# Fitting a nanobody to a Bacillus YbaB/EbfC protein

A helical surface that mixes oily side chains with charged and polar ones poses a chemical problem: a binder must cover the oily parts while offering partners to any polar groups it takes away from water. Here that surface belongs to a YbaB/EbfC family nucleoid-associated protein from Bacillus, and the binder is a nanobody.

Target sequence: MNESRFEKLRSDVFSYFNNEEFEPIEVTEKELVTLTIDENFQVKNLSIQANTNSFDIYQLEKGLIVAFNKAVQKVADLHGKRLSETILKNRSN

Starting nanobody: QVQLQESGGGLVQAGGSLRLSCAVSGILFGILMMYWYRQAPGKQRELVAIIDPEGNSAYADSAKGRFTISRDNTKNTVYLQMDNLKPEDTAVYYCNALGRRGEYWGQGTQVTVSS

In silico complex, binder last:
């Protein structure tokens, strides 16, 4: 790849990070915890679904950890996929 | 605090090999575009290789076929395997990251290839 094509690729990556937005991603863990997260890794909403106001606090804590970790990974995976498309678009066939 | 720390440089005979490492801390590594640059004395800094979060890579013509960029997202590290080194590869090699919060540079590692 020549210098001008590398510069184009770098510019496209920069534009991606400045402009890319996507709909908040929703994660639900064991019908107990639902959260949404945006492209900036910001949690927008968190909802706890206690069926009878009777629940195990330790199960809730575990569910929160799992839900947060899943949400972060999903956002990271989506960014990775979209950046890959930018790289492949700029590599000549 | 974001830090990029290069290592693995040194003196090597022409035809030899080196593996550079760049350890990244203080930022989510898995979404970074990672680059290797180099700068020889009296020359402009030039791009050597790029790798995206998914592991897709591209190379400058001077590096193609001799250098291999790779990343290990579990170790937050990017590598540059340099084979069949030539005196013209002598330079300071820099790790560079581009992510959502901006651009980051390492301090560089010297590679010297003797004839």
């Amino acid at each position: 790849m020549n210098e001008s094509r590398f510069e184009k690729l770098r510019s496209d990556v920069f534009s991606y990070f400045n402009n890319e937005e996507f709909e908040p991603i929703e994660v639900t863990e064991k019908e107990l915890v639902t959260l949404t997260i945006d492209e900036n890794f910001q949690v927008k909403n968190l909802s706890i679904q206690a069926n009878t106001n009777s629940f195990d606090i330790y199960q809730l804590e575990k569910g929160l950890i799992v839900a947060f970790n899943k949400a972060v990974q999903k956002v990271a995976d989506l960014h990775g996929k979209r950046l890959s498309e930018t790289i492949l678009k700029n590599r000549s066939n | 605090q974001v830090q990029l720390q290069e290592s693995g440089g040194g003196l090597v005979q022409a035809g030899g090999s080196l593996r550079l490492s760049c350890a990244v801390s203080g930022i989510l590594f898995g979404i970074l575009m990672m680059y290797w640059y180099r700068q020889a004395p009296g020359k402009q800094r030039e791009l050597v290789a790029i790798i995206d979060p998914e592991g897709n890579s591209a190379y400058a013509d001077s590096a193609k076929g001799r250098f291999t960029i790779s990343r290990d997202n579990t170790k937050n590290t990017v590598y540059l395997q340099m084979d069949n080194l030539k005196p013209e590869d002598t330079a300071v090699y820099y790790c560079n990251a581009l992510g959502r919060r901006g651009e980051y540079w390492g301090q560089g590692t010297q590679v010297t290839v003797s004839s």

All structures and binding effects here come from computation, not experiment. Residues are numbered sequentially along each chain, not by an antibody scheme. Every mutation is in the nanobody, and each mutant is built from and compared with the reference, the best design so far.

## 1. A58->L

A58, in CDR2, rests against target R91. What does the larger side chain of A58->L do?

Prediction: The mutant ranks better and becomes the reference. L58 keeps target R91 and also reaches target M1 and I87, probably covering nonpolar surface that alanine leaves open.

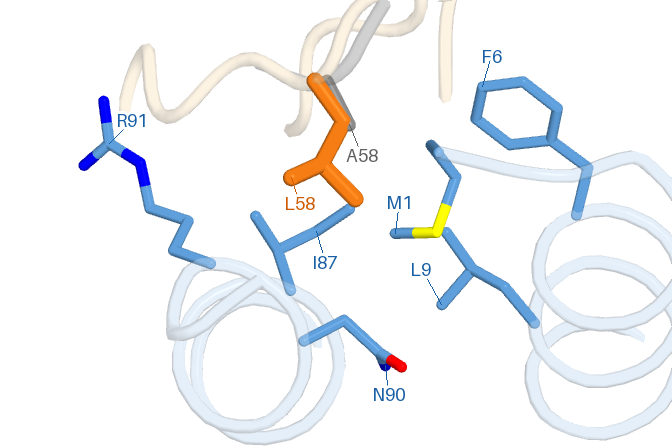
A58->L near target M1, I87 and R91, with the old side chain gray, the new one orange and target residues blue. Each close-up shows one of several predicted models, with close polar atoms joined by dashes; some don't hold up in repeat predictions, and the text doesn't count them.

## 2. P53->F, L58->I

P53 in CDR2 sits against target G80 and L83, while L58 meets target M1, I87 and R91. How do an aromatic ring and a differently branched side chain fare?

Prediction: Computed binding goes down sharply, and no reliable binding arrangement emerges. Phenylalanine may be too bulky so near the target helix, but the two mutations are not separated.

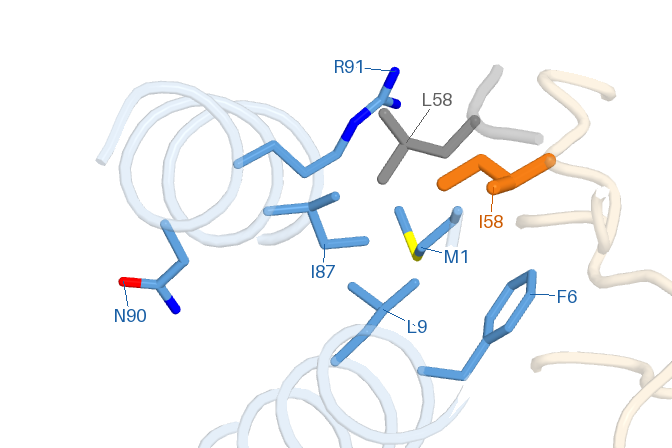
L58->I beside target M1, I87 and R91.

## 3. G30->S, I31->Q, I50->L

In CDR1, G30 has no lasting contact and I31 touches target F41 and A76. In CDR2, I50 meets target F6 and L9. What follows from making the first two polar and reshaping the third?

Prediction: Predicted affinity is higher, and all three mutations carry forward. S30 hydrogen-bonds to target Q73 and D77, Q31 keeps isoleucine's partners, and L50 retains target F6. Nanobody L28 also gains target V72 and A76. The serine's bonds are a plausible cause, though no mutation is isolated.

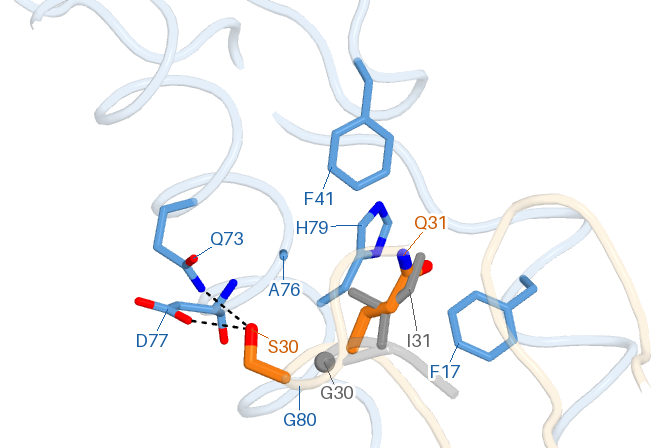
G30->S and I31->Q near target F41, Q73, A76 and D77.

## 4. G99->N

G99 in CDR3 only grazes target F17. What happens when it acquires an amide side chain?

Prediction: The mutant ranks far worse. N99 still only grazes that residue, and nanobody S30 loses hydrogen bonds to target Q73 and D77. Glycine may permit a backbone shape or tight fit on which the neighbouring loop depends.

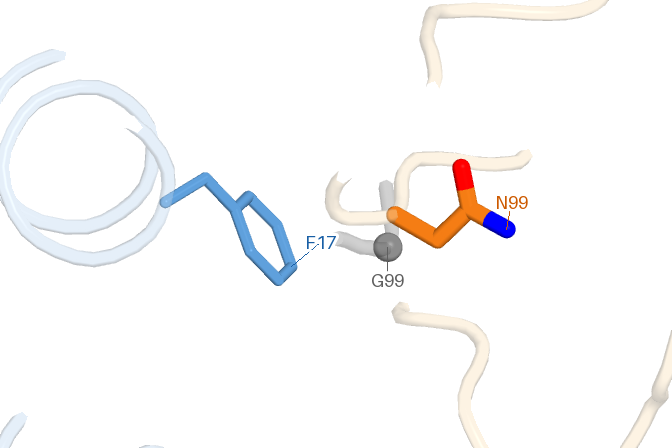
G99->N next to target F17.

## 5. Q31->I, M33->Y

Q31 contacts target F41 and A76, and M33, also in CDR1, lies against target V13, L83 and I87. What comes of restoring isoleucine while introducing tyrosine?

Prediction: The predicted effect is strongly negative, and the complex cannot be modelled with confidence. Earlier designs accommodate I31, so suspicion falls on the rigid tyrosine ring replacing flexible methionine.

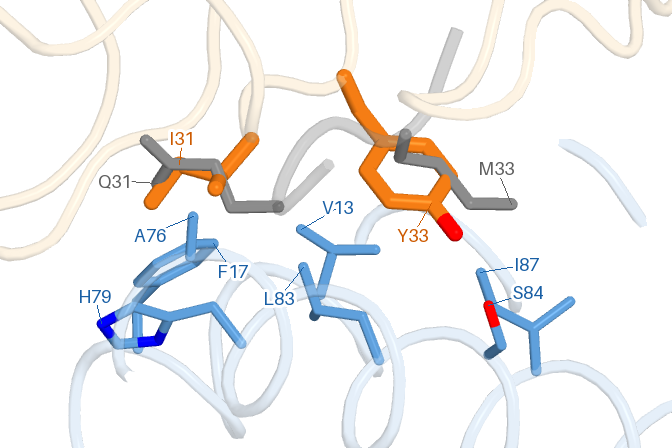
Q31->I and M33->Y among target V13, A76, L83 and I87.

## 6. S57->A

S57 in CDR2 hydrogen-bonds through its backbone to target R91. Does its hydroxyl matter?

Prediction: Computed binding is about unchanged, so the reference stays. A57 merely brushes target R91, suggesting that neither the hydroxyl nor that bond contributes much.

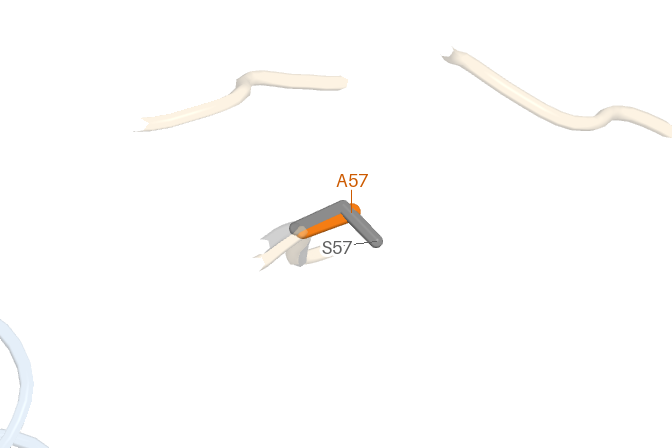
S57->A, with no target residue near enough to draw.

## 7. L28->M, P53->T

L28 in CDR1 covers target F41, V72 and A76, and P53 meets target G80 and L83. How do a longer chain and a small polar residue compare?

Prediction: Predicted affinity is lower. M28 only skims target V72, T53 makes faint contact with proline's former partners, and nanobody S30 loses hydrogen bonds. Looser packing at either site could be responsible.

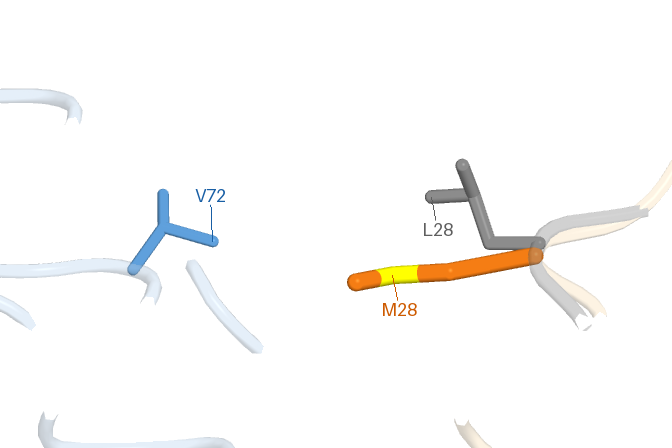
L28->M near target V72, with the old binder laid onto the new pose.

## 8. L28->P

L28 still lies on target F41, V72 and A76. What does proline, with its constrained backbone, do here?

Prediction: This mutant ranks far worse. P28 holds no stable contact, and hydrogen bonds disappear from nanobody S30 to target Q73 and D77 and from nanobody D52 to target S84. In this sequence, proline seems to shift how the loops sit.

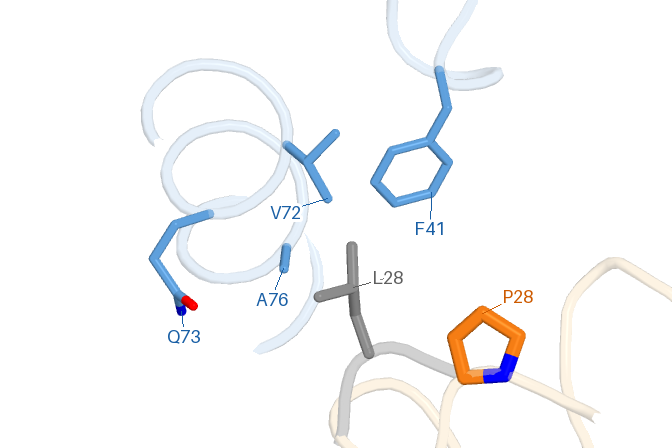
L28->P beside target F41, V72 and A76.

## 9. M33->L, E54->A, L58->A

M33 touches target V13, L83 and I87, E54 in CDR2 leans on target S84 and bonds to it through the backbone, and L58 meets target M1 and R91. What if all three are shortened?

Prediction: Computed binding goes down. L33 keeps only target I87, A54 keeps only the backbone bond, and A58 scarcely reaches target M1. Lost packing is the likely cause, consistent with mutant 1.

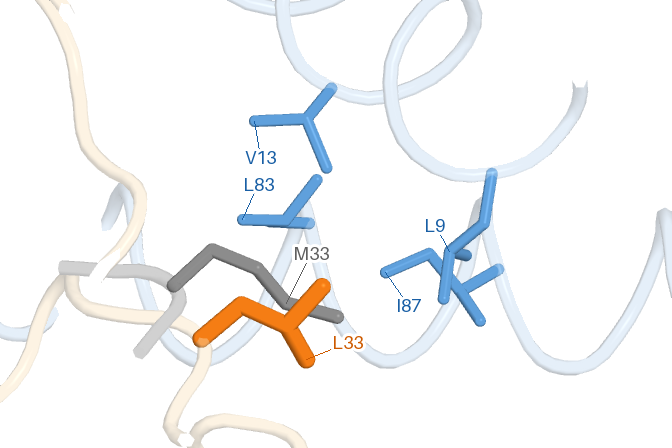
M33->L among target V13, L83 and I87.

## 10. L28->P, E54->L

L28 contacts target F41, V72 and A76, and E54 contacts target S84. What happens when proline at 28 comes with an uncharged leucine at 54?

Prediction: The pair ranks better and joins the reference. P28 now holds all of L28's partners, while L54 preserves glutamate's contacts. Only E54->L distinguishes this from mutant 8, so it makes the difference when proline is present. The contacts do not explain how it acts on that separate loop.

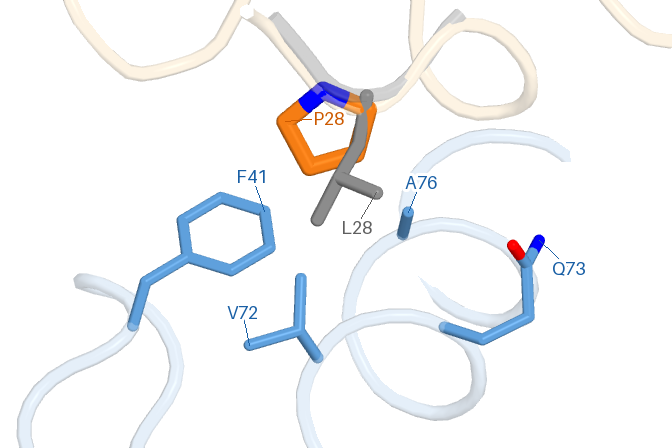
L28->P with target F41, V72, Q73 and A76.

## 11. M33->W, Y59->F, G99->N

M33 rests on target V13 and L83, Y59 in CDR2 shares a backbone hydrogen bond with target M1, and G99 brushes target F17. What is the effect of enlarging 33 and 99 while removing the hydroxyl at 59?

Prediction: Predicted affinity is far lower, with no trustworthy structure to inspect. G99->N is already damaging alone, and tryptophan may add crowding at 33. The role of Y59->F is unknown.

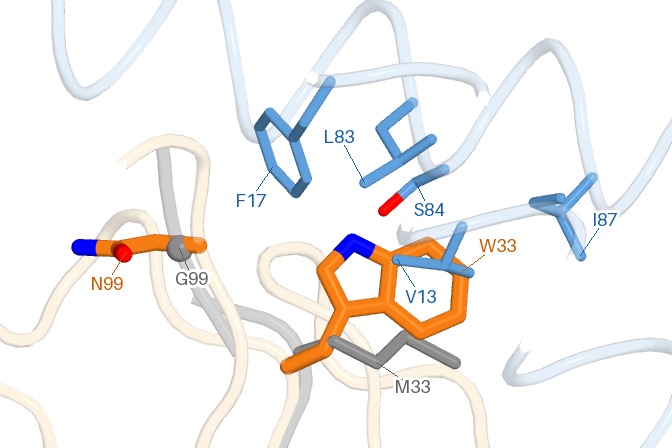
M33->W and G99->N near target V13, F17 and L83.

## 12. L50->I, S57->A

L50 touches target F6, and S57 now has only glancing contact with target R91. Do an isomer swap and a lost hydroxyl register?

Prediction: The mutant ranks about the same and is not kept. I50 still meets target F6, and A57 has no regular partner. Either branched side chain appears to serve at 50.

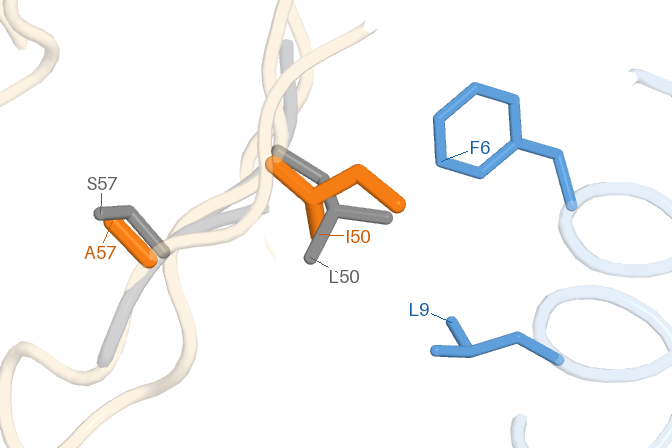
L50->I and S57->A, with target F6 and L9.

## 13. P53->F, L54->A, L58->A

P53 lies against target G80 and L83, L54 against target S84, and L58 against target M1 and R91. What if CDR2's bulk moves from the leucines to position 53?

Prediction: Computed binding drops steeply, and the nanobody's placement becomes uncertain. Both mutants containing F53 behave this way, which suggests a clash, although removing the leucines may also contribute.

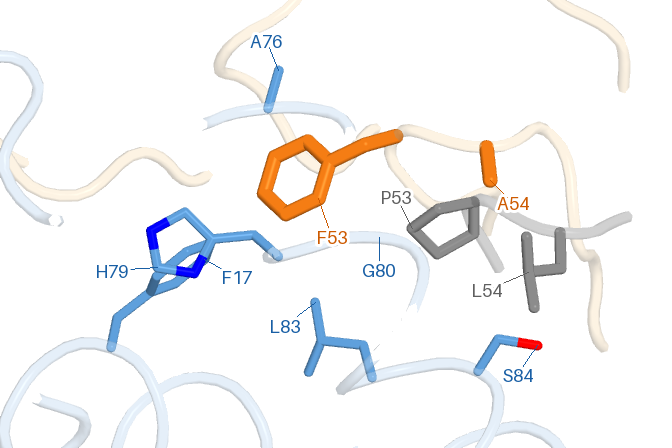
P53->F and L54->A near target G80, L83 and S84.

## 14. Y35->F

Y35 in CDR1 lightly touches target R10 and V13. What changes without its hydroxyl?

Prediction: The predicted effect is neutral, and Y35 stays. F35 settles against target R10 without a clear gain, so the hydroxyl seems dispensable.

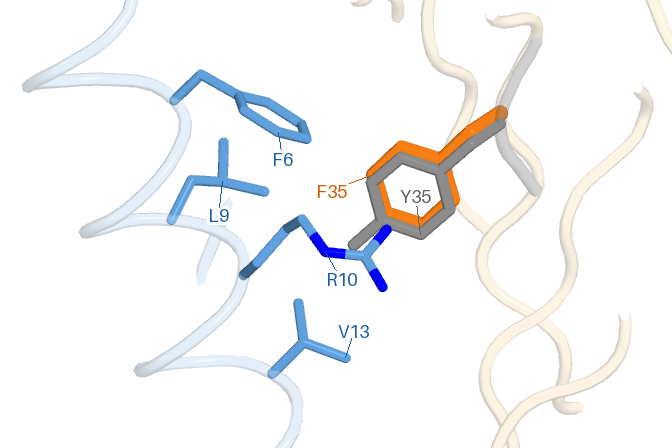
Y35->F beside target R10 and V13.

## 15. S57->A, R101->S

S57 grazes target R91, and R101 in CDR3 grazes target N40. What does trimming both do?

Prediction: Computed binding goes up, giving a new reference. Neither new residue steadily contacts the target, while nanobody N56 replaces the L54 backbone as a hydrogen-bond partner of target S84. S57->A is neutral in mutant 6, so R101->S is the likelier contributor, perhaps by removing a long, charged side chain with little to pair with.

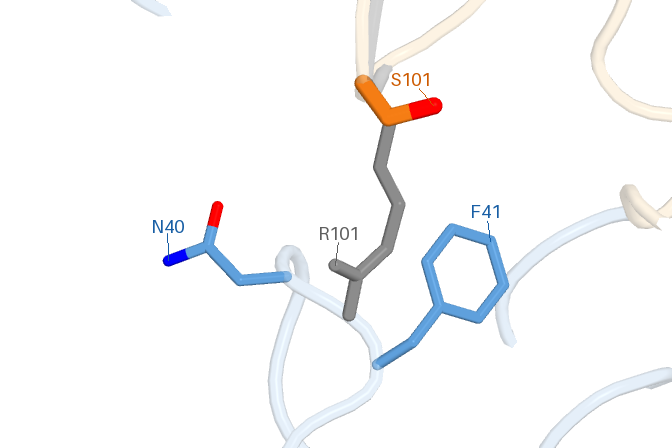
R101->S near target N40 and F41.

## 16. P28->W, G99->M

P28 sits on target F41 and V72, and G99 lies at the edge of target F17. How do large hydrophobic replacements fare?

Prediction: The mutant ranks far worse. W28 contacts target V72, Q73 and A76 but gives up F41, and M99 only skims target F14 and F17. As in mutant 4, losing glycine may distort CDR3, though tryptophan could share the blame.

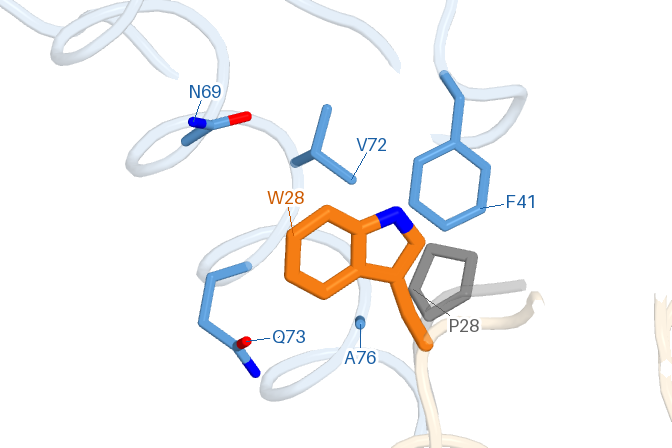
P28->W among target F41, V72, Q73 and A76.

## 17. S30->I, L98->F, R100->W

S30 hydrogen-bonds to target Q73 and D77. In CDR3, L98 lies on target R10, V13 and F14, while R100 bonds to target N40 and the backbone of target F17 and E20. What follows from bulky hydrophobic residues at all three?

Prediction: Predicted affinity is much lower, and no dependable pose is found. Isoleucine and tryptophan cannot reproduce those hydrogen-bond networks, a likely cost, and phenylalanine may crowd its site.

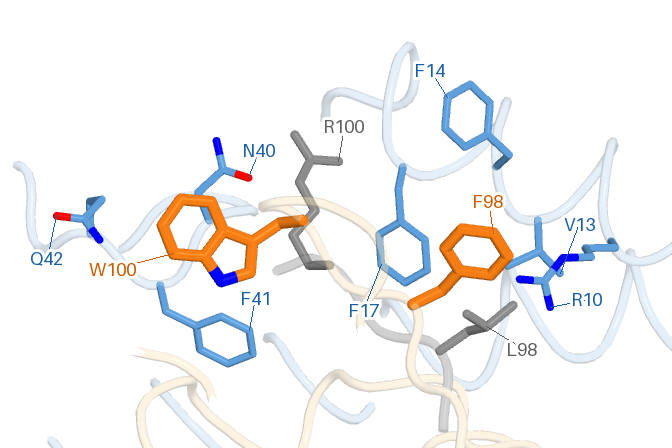
L98->F and R100->W near target V13, F14, F17 and N40.

## 18. L58->F, E103->M

L58 touches target M1 and L88. E103 in CDR3 forms a salt bridge with target R10 and touches target F14. What results from adding a ring and removing a charge?

Prediction: Computed binding holds about level, so the reference stands. F58 reaches target M1, L9, I87 and R91, while M103 loses the salt bridge. A gain may offset a loss, or both changes may matter little.

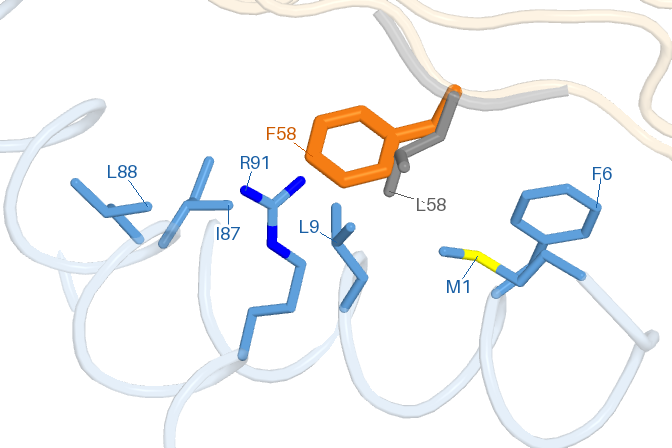
L58->F among target M1, L9, I87 and R91.

## What this target wants

The best design is mutant 15, which ranks far better than the start. It carries L28->P, G30->S, I31->Q, I50->L, E54->L, S57->A, A58->L and R101->S.

Final nanobody: QVQLQESGGGLVQAGGSLRLSCAVSGIPFSQLMMYWYRQAPGKQRELVALIDPLGNALYADSAKGRFTISRDNTKNTVYLQMDNLKPEDTAVYYCNALGRSGEYWGQGTQVTVSS

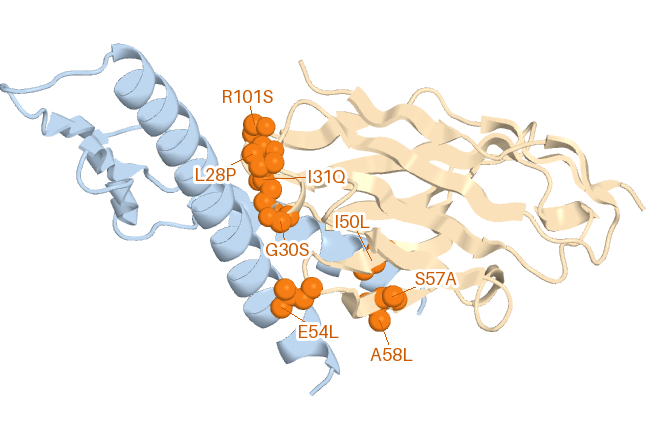
The final complex, with the target pale blue, the nanobody pale orange and side chains that differ from the start as orange spheres.

The predictions favor moderately sized nonpolar side chains on the target's oily patches: nanobody M33 on target V13 and L83, leucine or isoleucine at 50 on target F6, P53 on target G80 and L83, and L98 on target V13 and F14. Position 58, near target M1, does better with leucine than alanine. Proline at 28, against target F41 and V72, is favored only alongside leucine at 54.

Around these patches, the favored design supplies polar partners. Nanobody S30 bonds to target Q73 and D77, and nanobody R100 to target N40 and nearby backbone. Nanobody Y37, N96 and E103 engage target R10, although their individual worth is untested. Small residues suffice at 57 and 101.

The predictions favor keeping glycine at 99. They also argue against aromatic rings at 33 and 53 and hydrophobic replacements at 30 and 100, though that evidence comes only from mutants with several changes.